The target is a bacterial DUF1653 domain-containing protein, and the sequence used here may be just one domain of it.

Target sequence: MAYMHKNSKGESYYLHGRMVTLRGGLKLKIFYFARKPKGKDEIEAIPDGYKVVENKRTGLPMLKKAK

The site combines strand residues G17, R18, M19, K29 and F31 with loop residues M1, P37, G39 and the stretch from E42 to D48, a mix of hydrophobic and charged side chains. The binder is an antibody Fv, whose heavy and light chains are marked HC and LC and numbered sequentially, not by an antibody scheme.

Starting design: VH: QVQLQQSGPGLVKPSQTLSLTCTVAGGSISSDDYSWSWIRQPAGKGLEWIGRIRGIEITYYNPSLKSRVTISVDTSKNQFSLRLSSVTAEDTAVYYCARDKFDERYRVYVIDVWGKGTTVTVSS VL: AIRMTQSPSSLSASVGDRVTITCQASQDIKNHLNWYQQKPGKAPKLLIYVASNLQTGVPSRFSGSGFGTDFTFTISSLQPEDIATYYCQQEFGGRITFGQGTKLEIK

Folding the sequences together gives this model.
Amino acid sequence: MAYMHKNSKGESYYLHGRMVTLRGGLKLKIFYFARKPKGKDEIEAIPDGYKVVENKRTGLPMLKKAK
Amino acid sequence: QVQLQQSGPGLVKPSQTLSLTCTVAGGSISSDDYSWSWIRQPAGKGLEWIGRIRGIEITYYNPSLKSRVTISVDTSKNQFSLRLSSVTAEDTAVYYCARDKFDERYRVYVIDVWGKGTTVTVSS
Amino acid sequence: AIRMTQSPSSLSASVGDRVTITCQASQDIKNHLNWYQQKPGKAPKLLIYVASNLQTGVPSRFSGSGFGTDFTFTISSLQPEDIATYYCQQEFGGRITFGQGTKLEIK
Repeated sequence: MAYMHKNSKGESYYLHGRMVTLRGGLKLKIFYFARKPKGKDEIEAIPDGYKVVENKRTGLPMLKKAK
Repeated sequence: QVQLQQSGPGLVKPSQTLSLTCTVAGGSISSDDYSWSWIRQPAGKGLEWIGRIRGIEITYYNPSLKSRVTISVDTSKNQFSLRLSSVTAEDTAVYYCARDKFDERYRVYVIDVWGKGTTVTVSS
Repeated sequence: AIRMTQSPSSLSASVGDRVTITCQASQDIKNHLNWYQQKPGKAPKLLIYVASNLQTGVPSRFSGSGFGTDFTFTISSLQPEDIATYYCQQEFGGRITFGQGTKLEIK
């Protein structure tokens, strides 16, 4: 079950994450919010060490490392 | 087929950092089908989940322990580790490492393999 | 944190008895509940996952049911090898809590 963030405009967004493999085999984790849950990529809760921030104009949420 | 091999000291002095390592045999720690947990059990008491790591940096910690806990992965050694800082006698327990298997139907991780446990005593 | 309350804390039963253990969550966890068996001196073993699914290799006398906050674990006909402590465990929202355990003994 994906973590749901309700933004300041009342819109629901669901947390996702996936690993992408870069050239040379380095793996990079990407977090993103989408309007619908997307199965395999779903993340159940905000991971420790992260916080949600919103784009002030659009209300689009994203994860940012907490200090 | 998968086995979890625990290592680390059985005796730790108060105020020091407890450090335990779990080596995964018969599988890859890097698989996105799995998450890796630490659980502890004081003698004669119940189970307490400490935290888990998914991939190399998606971590979830028990809120009561969060300020003292770090869980990490070393993919080159196929290992994940627990560090618990500032220990007291209350941290004396058997520590288990465990594998959480992703269930595609229900989209959850379920602990399905446990290590044998490491007895850790915190004593001066 | 989501609290899990098991009942009873201990019980004694005879071989062949039907044994029932309950687990209550402090909030709705849907079906995100698992059951474990721990024999003395051993690591826990998964029996039931996601409320009602029997783990591979687990005898069919074990079963689970429930949804929301109230969950039941049943042994239909108790066997001598079922002496153990049983734990429920929730996994709702990525963080785990265990019940306090139920110690099962044979009369």

Every structure and binding effect described here is a computed prediction, not a measurement. The starting design cannot be placed reliably on the target.

Q: Does HC R54A/LC G94N gain or lose affinity compared with the starting design?

A: It is predicted to lose affinity. The swaps remove a positive charge from CDR-H2 and a flexible glycine from CDR-L3. Neither design settles into a trustworthy pose, so contacts cannot explain the loss or assign it to either swap. The starting design stays.

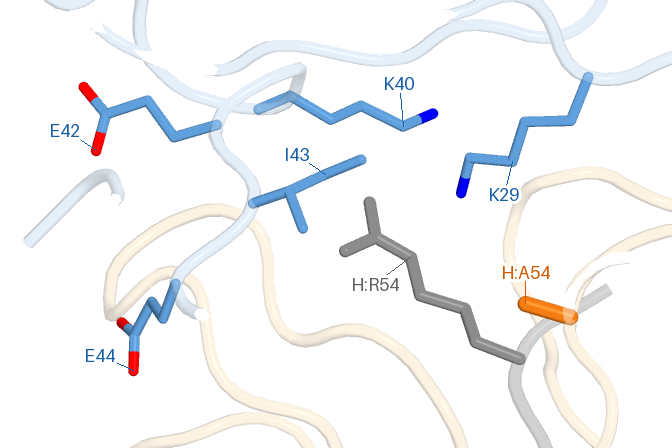
HC R54A is shown with target K29, K40 and E42 to E44, with the old side chain gray, the new one orange and the target's residues blue. Each close-up shows one of several predicted models, with close polar atoms joined by dashes; only those that persist from model to model count as bonds in the text.

Q: Which binds more strongly, HC Y60F or the starting design?

A: The variant appears stronger in the prediction. With the hydroxyl gone from this CDR-H2 ring, a credible pose emerges in which HC F60 lies against target I43, A45 and P47. A plain aromatic ring plausibly suits these nonpolar neighbours, though there is no reliable earlier pose for comparison. This becomes the best design so far.

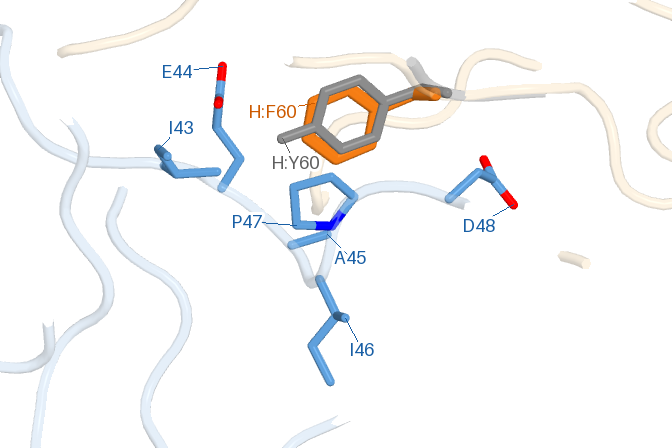
HC Y60F is shown with the target stretch from I43 to D48.

Q: Is binding lower or higher after LC K30R?

A: Neither; predicted binding is essentially the same. In CDR-L1, the lysine only grazes target M1, while the arginine rests against it more fully. Elsewhere, LC E91 comes close to target E44, and repulsion between these acids may offset any benefit. The swap is not kept.

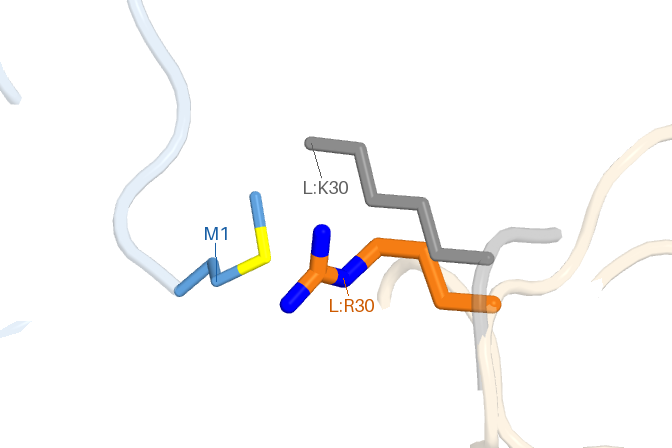
LC K30R is shown with target M1.

Q: How would you describe the impact of HC G55A?

A: Strongly positive, according to the prediction. The CDR-H2 glycine has no lasting contact, and the alanine merely brushes target M19. The larger changes are next door: HC I56 now leans on target R18 and I43, and HC E57 gains a backbone hydrogen bond to target K29. Alanine allows fewer backbone shapes than glycine, so it may steady the loop in a form that fits. The swap is carried forward.

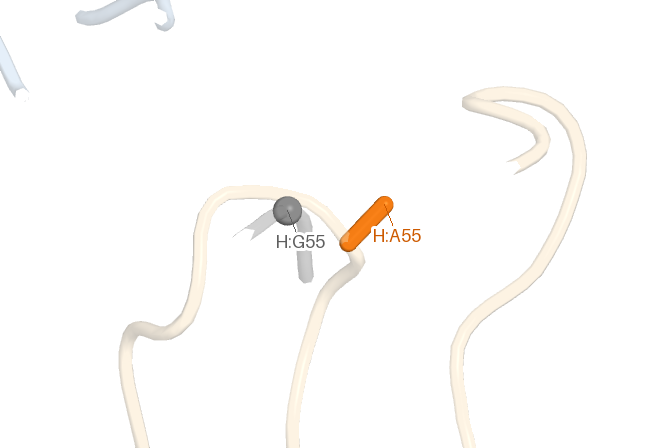
HC G55A is shown with no target residue close enough to be drawn.

Q: What happens to binding when the binder carries HC F60Y/F102G?

A: Predicted binding improves. HC F60 lies against target E44, A45 and P47. The restored tyrosine keeps A45 and P47, gives up E44, and hydrogen bonds to the backbone of A45. HC position 102, in CDR-H3, has no consistent contact before or after.

Elsewhere, HC R107 loses its backbone hydrogen bond with target M1, and HC D32 approaches the like charge of target D41. The new hydrogen bond or a more pliable CDR-H3 could outweigh these costs, but the round cannot tell them apart. Both swaps are kept.

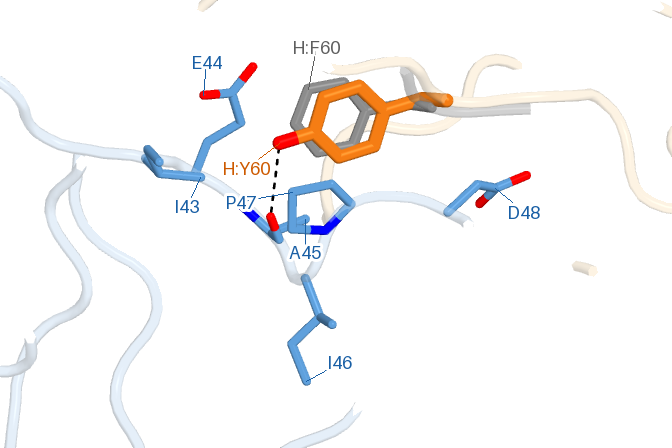
HC F60Y is shown with target residues I43 to D48.

Q: True or false: HC Y60F with LC H32Y/E91N strengthens binding.

A: True, the modelled binding improves. HC F60 trades the hydrogen bond to target A45 for renewed contact with target E44, while still covering A45 and P47. LC Y32 sits against target M1, as the histidine did. LC position 91, in CDR-L3, makes no regular contact as either residue, though the swap removes a negative charge from a binder facing an acidic loop.

HC R107 regains its backbone hydrogen bond with target M1 while losing its packing there, and HC D32 no longer crowds target D41. No single swap can take the credit. Since both rings at HC position 60 appear in improved designs, the ring probably matters more than the hydroxyl. All three swaps go forward.

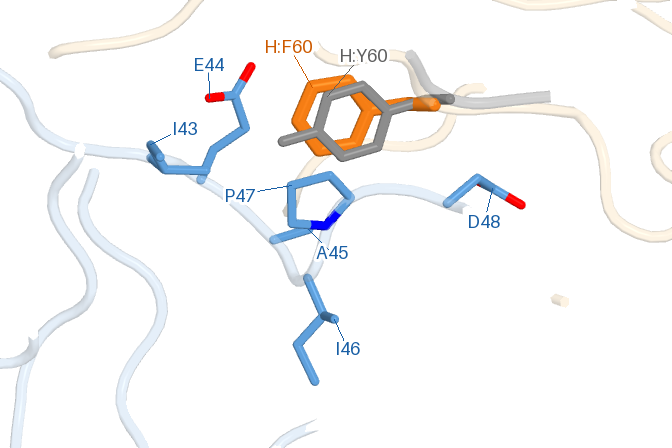
HC Y60F is shown beside the target loop from I43 to D48.

Q: Does HC Y61A/LC G94I gain or lose affinity compared with the best design so far?

A: It loses a great deal of predicted affinity. Beforehand, HC Y61 in CDR-H2 rests on target D48 and makes a backbone hydrogen bond to it, while LC G94 skims target E44 and A45. Afterwards, no dependable pose remains. Losing the ring may weaken the hold on D48, or isoleucine may crowd a spot that suits glycine. Neither swap is kept.

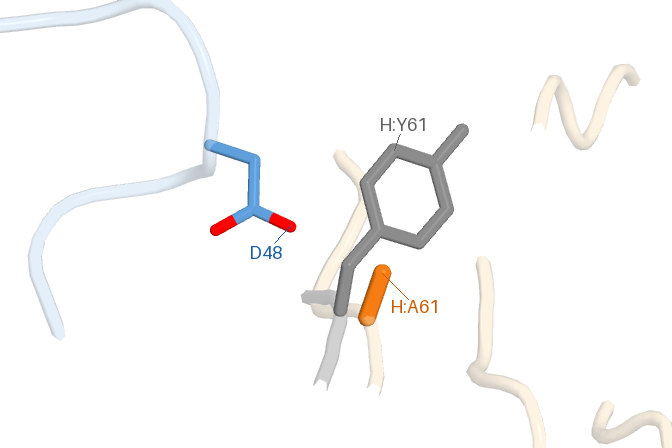
HC Y61A is shown with target D48.

Q: Which binds more strongly, HC R52G/E57Y/Y61M or the best design so far?

A: The best design so far is predicted to bind far more strongly. In its CDR-H2, HC R52 forms a salt bridge with target E44, HC E57 touches target M19 and makes a backbone hydrogen bond to K29, and HC Y61 holds target D48. The variant cannot be placed with confidence. Glycine cannot replace a salt bridge, but the other swaps may contribute too. The variant is dropped.

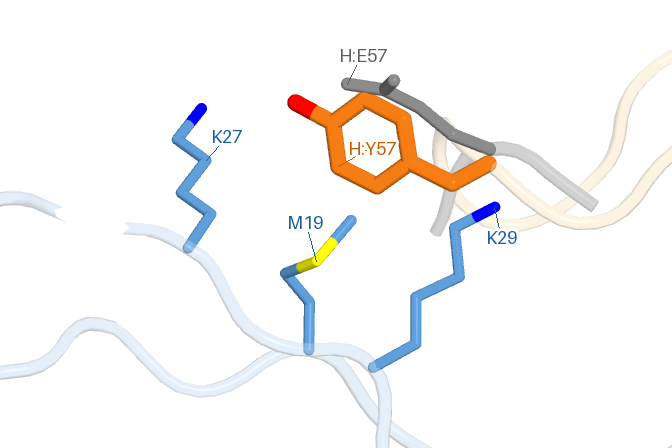
HC E57Y is shown with target M19, K27 and K29, with the variant laid onto the earlier design's pose.

Q: Is binding lower or higher after HC R107L?

A: Lower, in the prediction. This CDR-H3 arginine forms a salt bridge with target E42 and a backbone-to-backbone hydrogen bond with target M1. Leucine loses both and simply nestles against M1. Hydrophobic contact seems a poor substitute for these polar links, and the arginine stays.

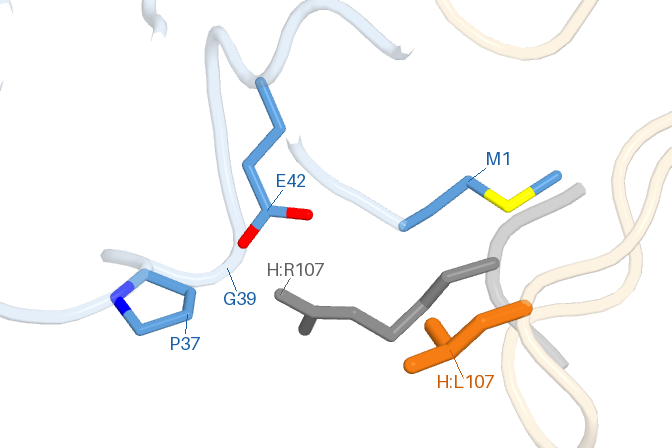
HC R107L is shown with target M1, P37, G39 and E42.

Q: How would you describe the impact of HC R54E/Y61N with LC G93H?

A: Strongly negative, as computed. HC R54 forms a salt bridge with target E44 and a hydrogen bond to the backbone of target E42, whereas the glutamate holds on to nothing. HC N61 keeps the tyrosine's contacts with target D48 and adds a hydrogen bond. LC G93 grazes target E44, and the histidine grazes both E44 and A45.

HC I56 also picks up target G17, and HC F60 shifts from target E44 to I43. Reversing a charge beside an acidic loop is the likeliest cause, although this round does not isolate it. None of the swaps is kept.

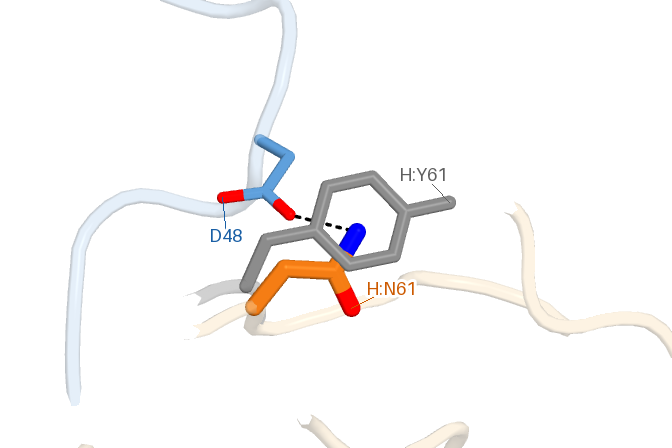
HC Y61N is shown with target D48.

Q: What happens to binding when the binder carries HC I58V/F60R/Y61F?

A: Predicted binding deteriorates sharply. Before the swaps, HC I58 fits against target F31, I43 and P47, HC F60 covers target E44, A45 and P47, and HC Y61 meets target D48. The variant has no reliable pose. Shortening the isoleucine and putting a charge in place of a ring could both undermine the hydrophobic contact around P47. The variant is set aside.

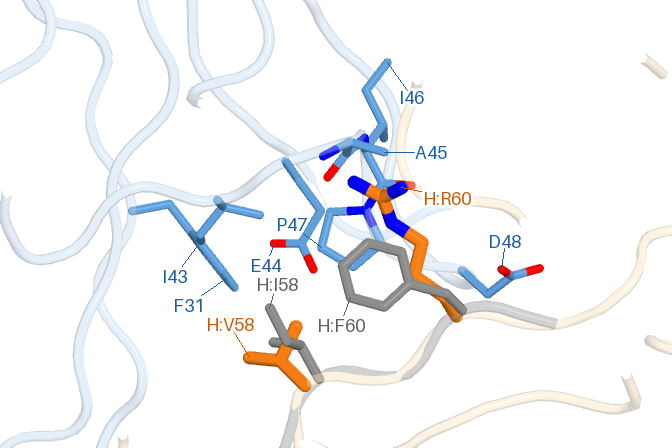
HC F60R and I58V are shown with target F31 and I43 to D48, with the variant laid onto the earlier design's pose.

Q: True or false: HC R54Y strengthens binding.

A: False; modelled binding gets much weaker. Tyrosine can hydrogen bond to target E44, but the arginine's salt bridge and its bond to the backbone of target E42 are gone. HC E57 also loses touch with target M19. This single swap suggests that a neutral donor cannot stand in for the long, positive side chain, in keeping with the losses in variants carrying alanine or glutamate here. HC R54 stays.

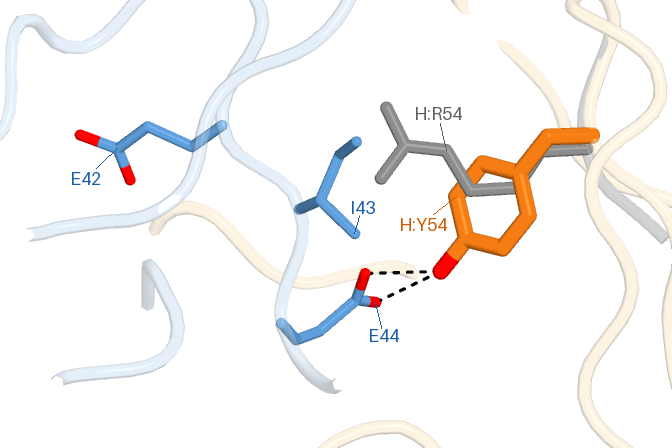
HC R54Y is shown with target E42, I43 and E44.

Q: Does HC Y61F gain or lose affinity compared with the best design so far?

A: Neither; predicted affinity is about the same. Phenylalanine keeps both the backbone hydrogen bond and the packing with target D48, so the hydroxyl looks dispensable. This also points to the other two swaps as the trouble in HC I58V/F60R/Y61F. With nothing gained, the tyrosine stays.

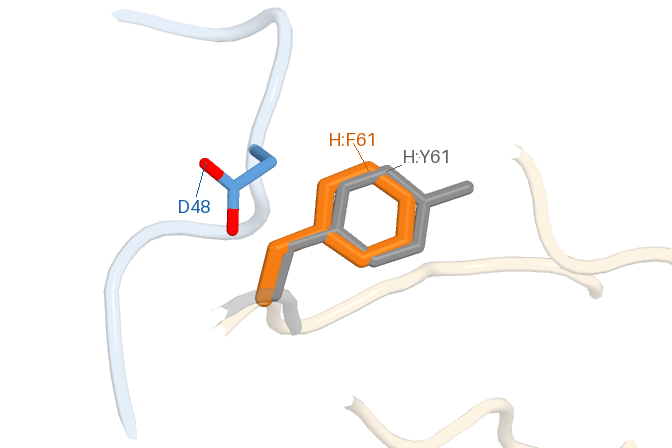
HC Y61F is shown with target D48.

Q: Which binds more strongly, HC R52H or the best design so far?

A: The best design so far is expected to bind more strongly. The arginine's salt bridge with target E44 dwindles to a faint touch. Histidine is shorter and mostly uncharged at neutral pH, so it probably lacks both the reach and the charge. The swap is not kept.

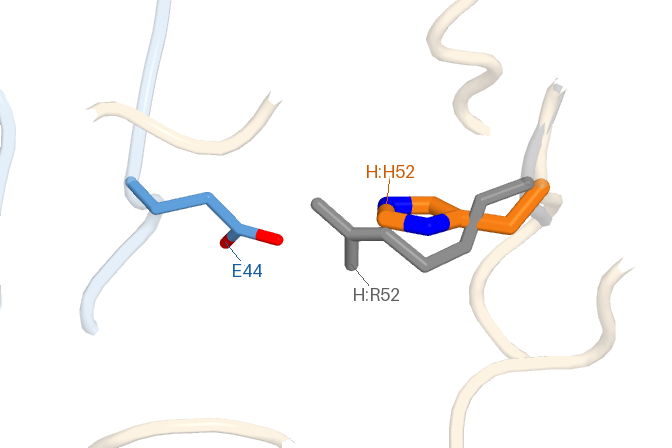
HC R52H is shown with target E44.

Q: Is binding lower or higher after HC I58Y?

A: It is predicted to be lower. Tyrosine meets the same target residues as isoleucine, namely F31, I43 and P47. However, HC R54 loses its links to target E42 and E44, and HC E57 loses contact with target M19. The bulkier ring probably nudges CDR-H2 out of position, and the isoleucine stays.

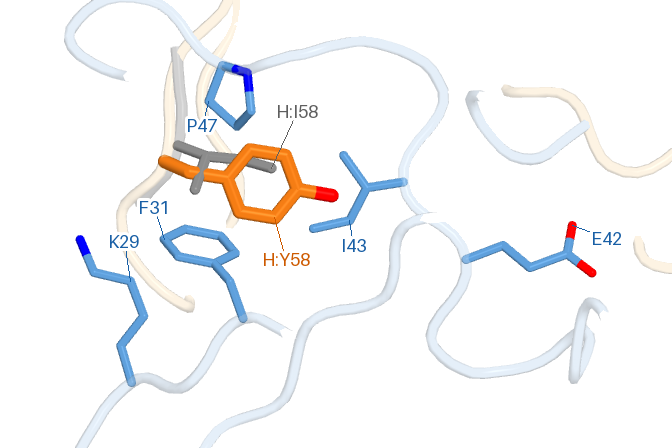
HC I58Y is shown with target K29, F31, E42, I43 and P47.

Q: Which design is best overall?

A: It is the one from round six, carrying HC G55A/Y60F/F102G and LC H32Y/E91N. It has a confidently modelled interface and far better predicted binding than the start.

Final design: VH: QVQLQQSGPGLVKPSQTLSLTCTVAGGSISSDDYSWSWIRQPAGKGLEWIGRIRAIEITFYNPSLKSRVTISVDTSKNQFSLRLSSVTAEDTAVYYCARDKGDERYRVYVIDVWGKGTTVTVSS VL: AIRMTQSPSSLSASVGDRVTITCQASQDIKNYLNWYQQKPGKAPKLLIYVASNLQTGVPSRFSGSGFGTDFTFTISSLQPEDIATYYCQQNFGGRITFGQGTKLEIK

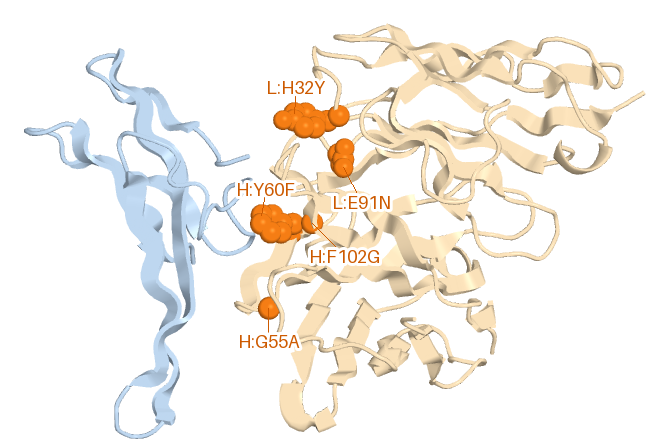
The whole final complex is shown with the target pale blue, the binder pale orange and the side chains that differ from the start as orange spheres.

Q: What does this target want from a binder?

A: The predictions favor an interface led by CDR-H2, with arginines facing the target's acids. HC R52 and R54 pair with target E44, and HC R107 pairs with target E42. LC R95, never swapped, pairs with target D48 and bonds to the backbone of I46.

They also favor well-fitted nonpolar side chains: isoleucine at HC 58 against target F31, I43 and P47, and an aromatic ring at HC 60 over target A45 and P47. Either tyrosine or phenylalanine serves at HC 61, whose backbone joins that of HC T59 in holding target D48. Alanine is preferred to glycine at HC 55, beside HC I56 and E57, which meet the target's strands. LC Y32 covers target M1, though its own contribution is untested.

The changes to avoid, on these predictions, are neutral or acidic replacements for the tested arginines and a bulky ring at HC 58. A swap that keeps its own contacts can still cost its neighbours theirs.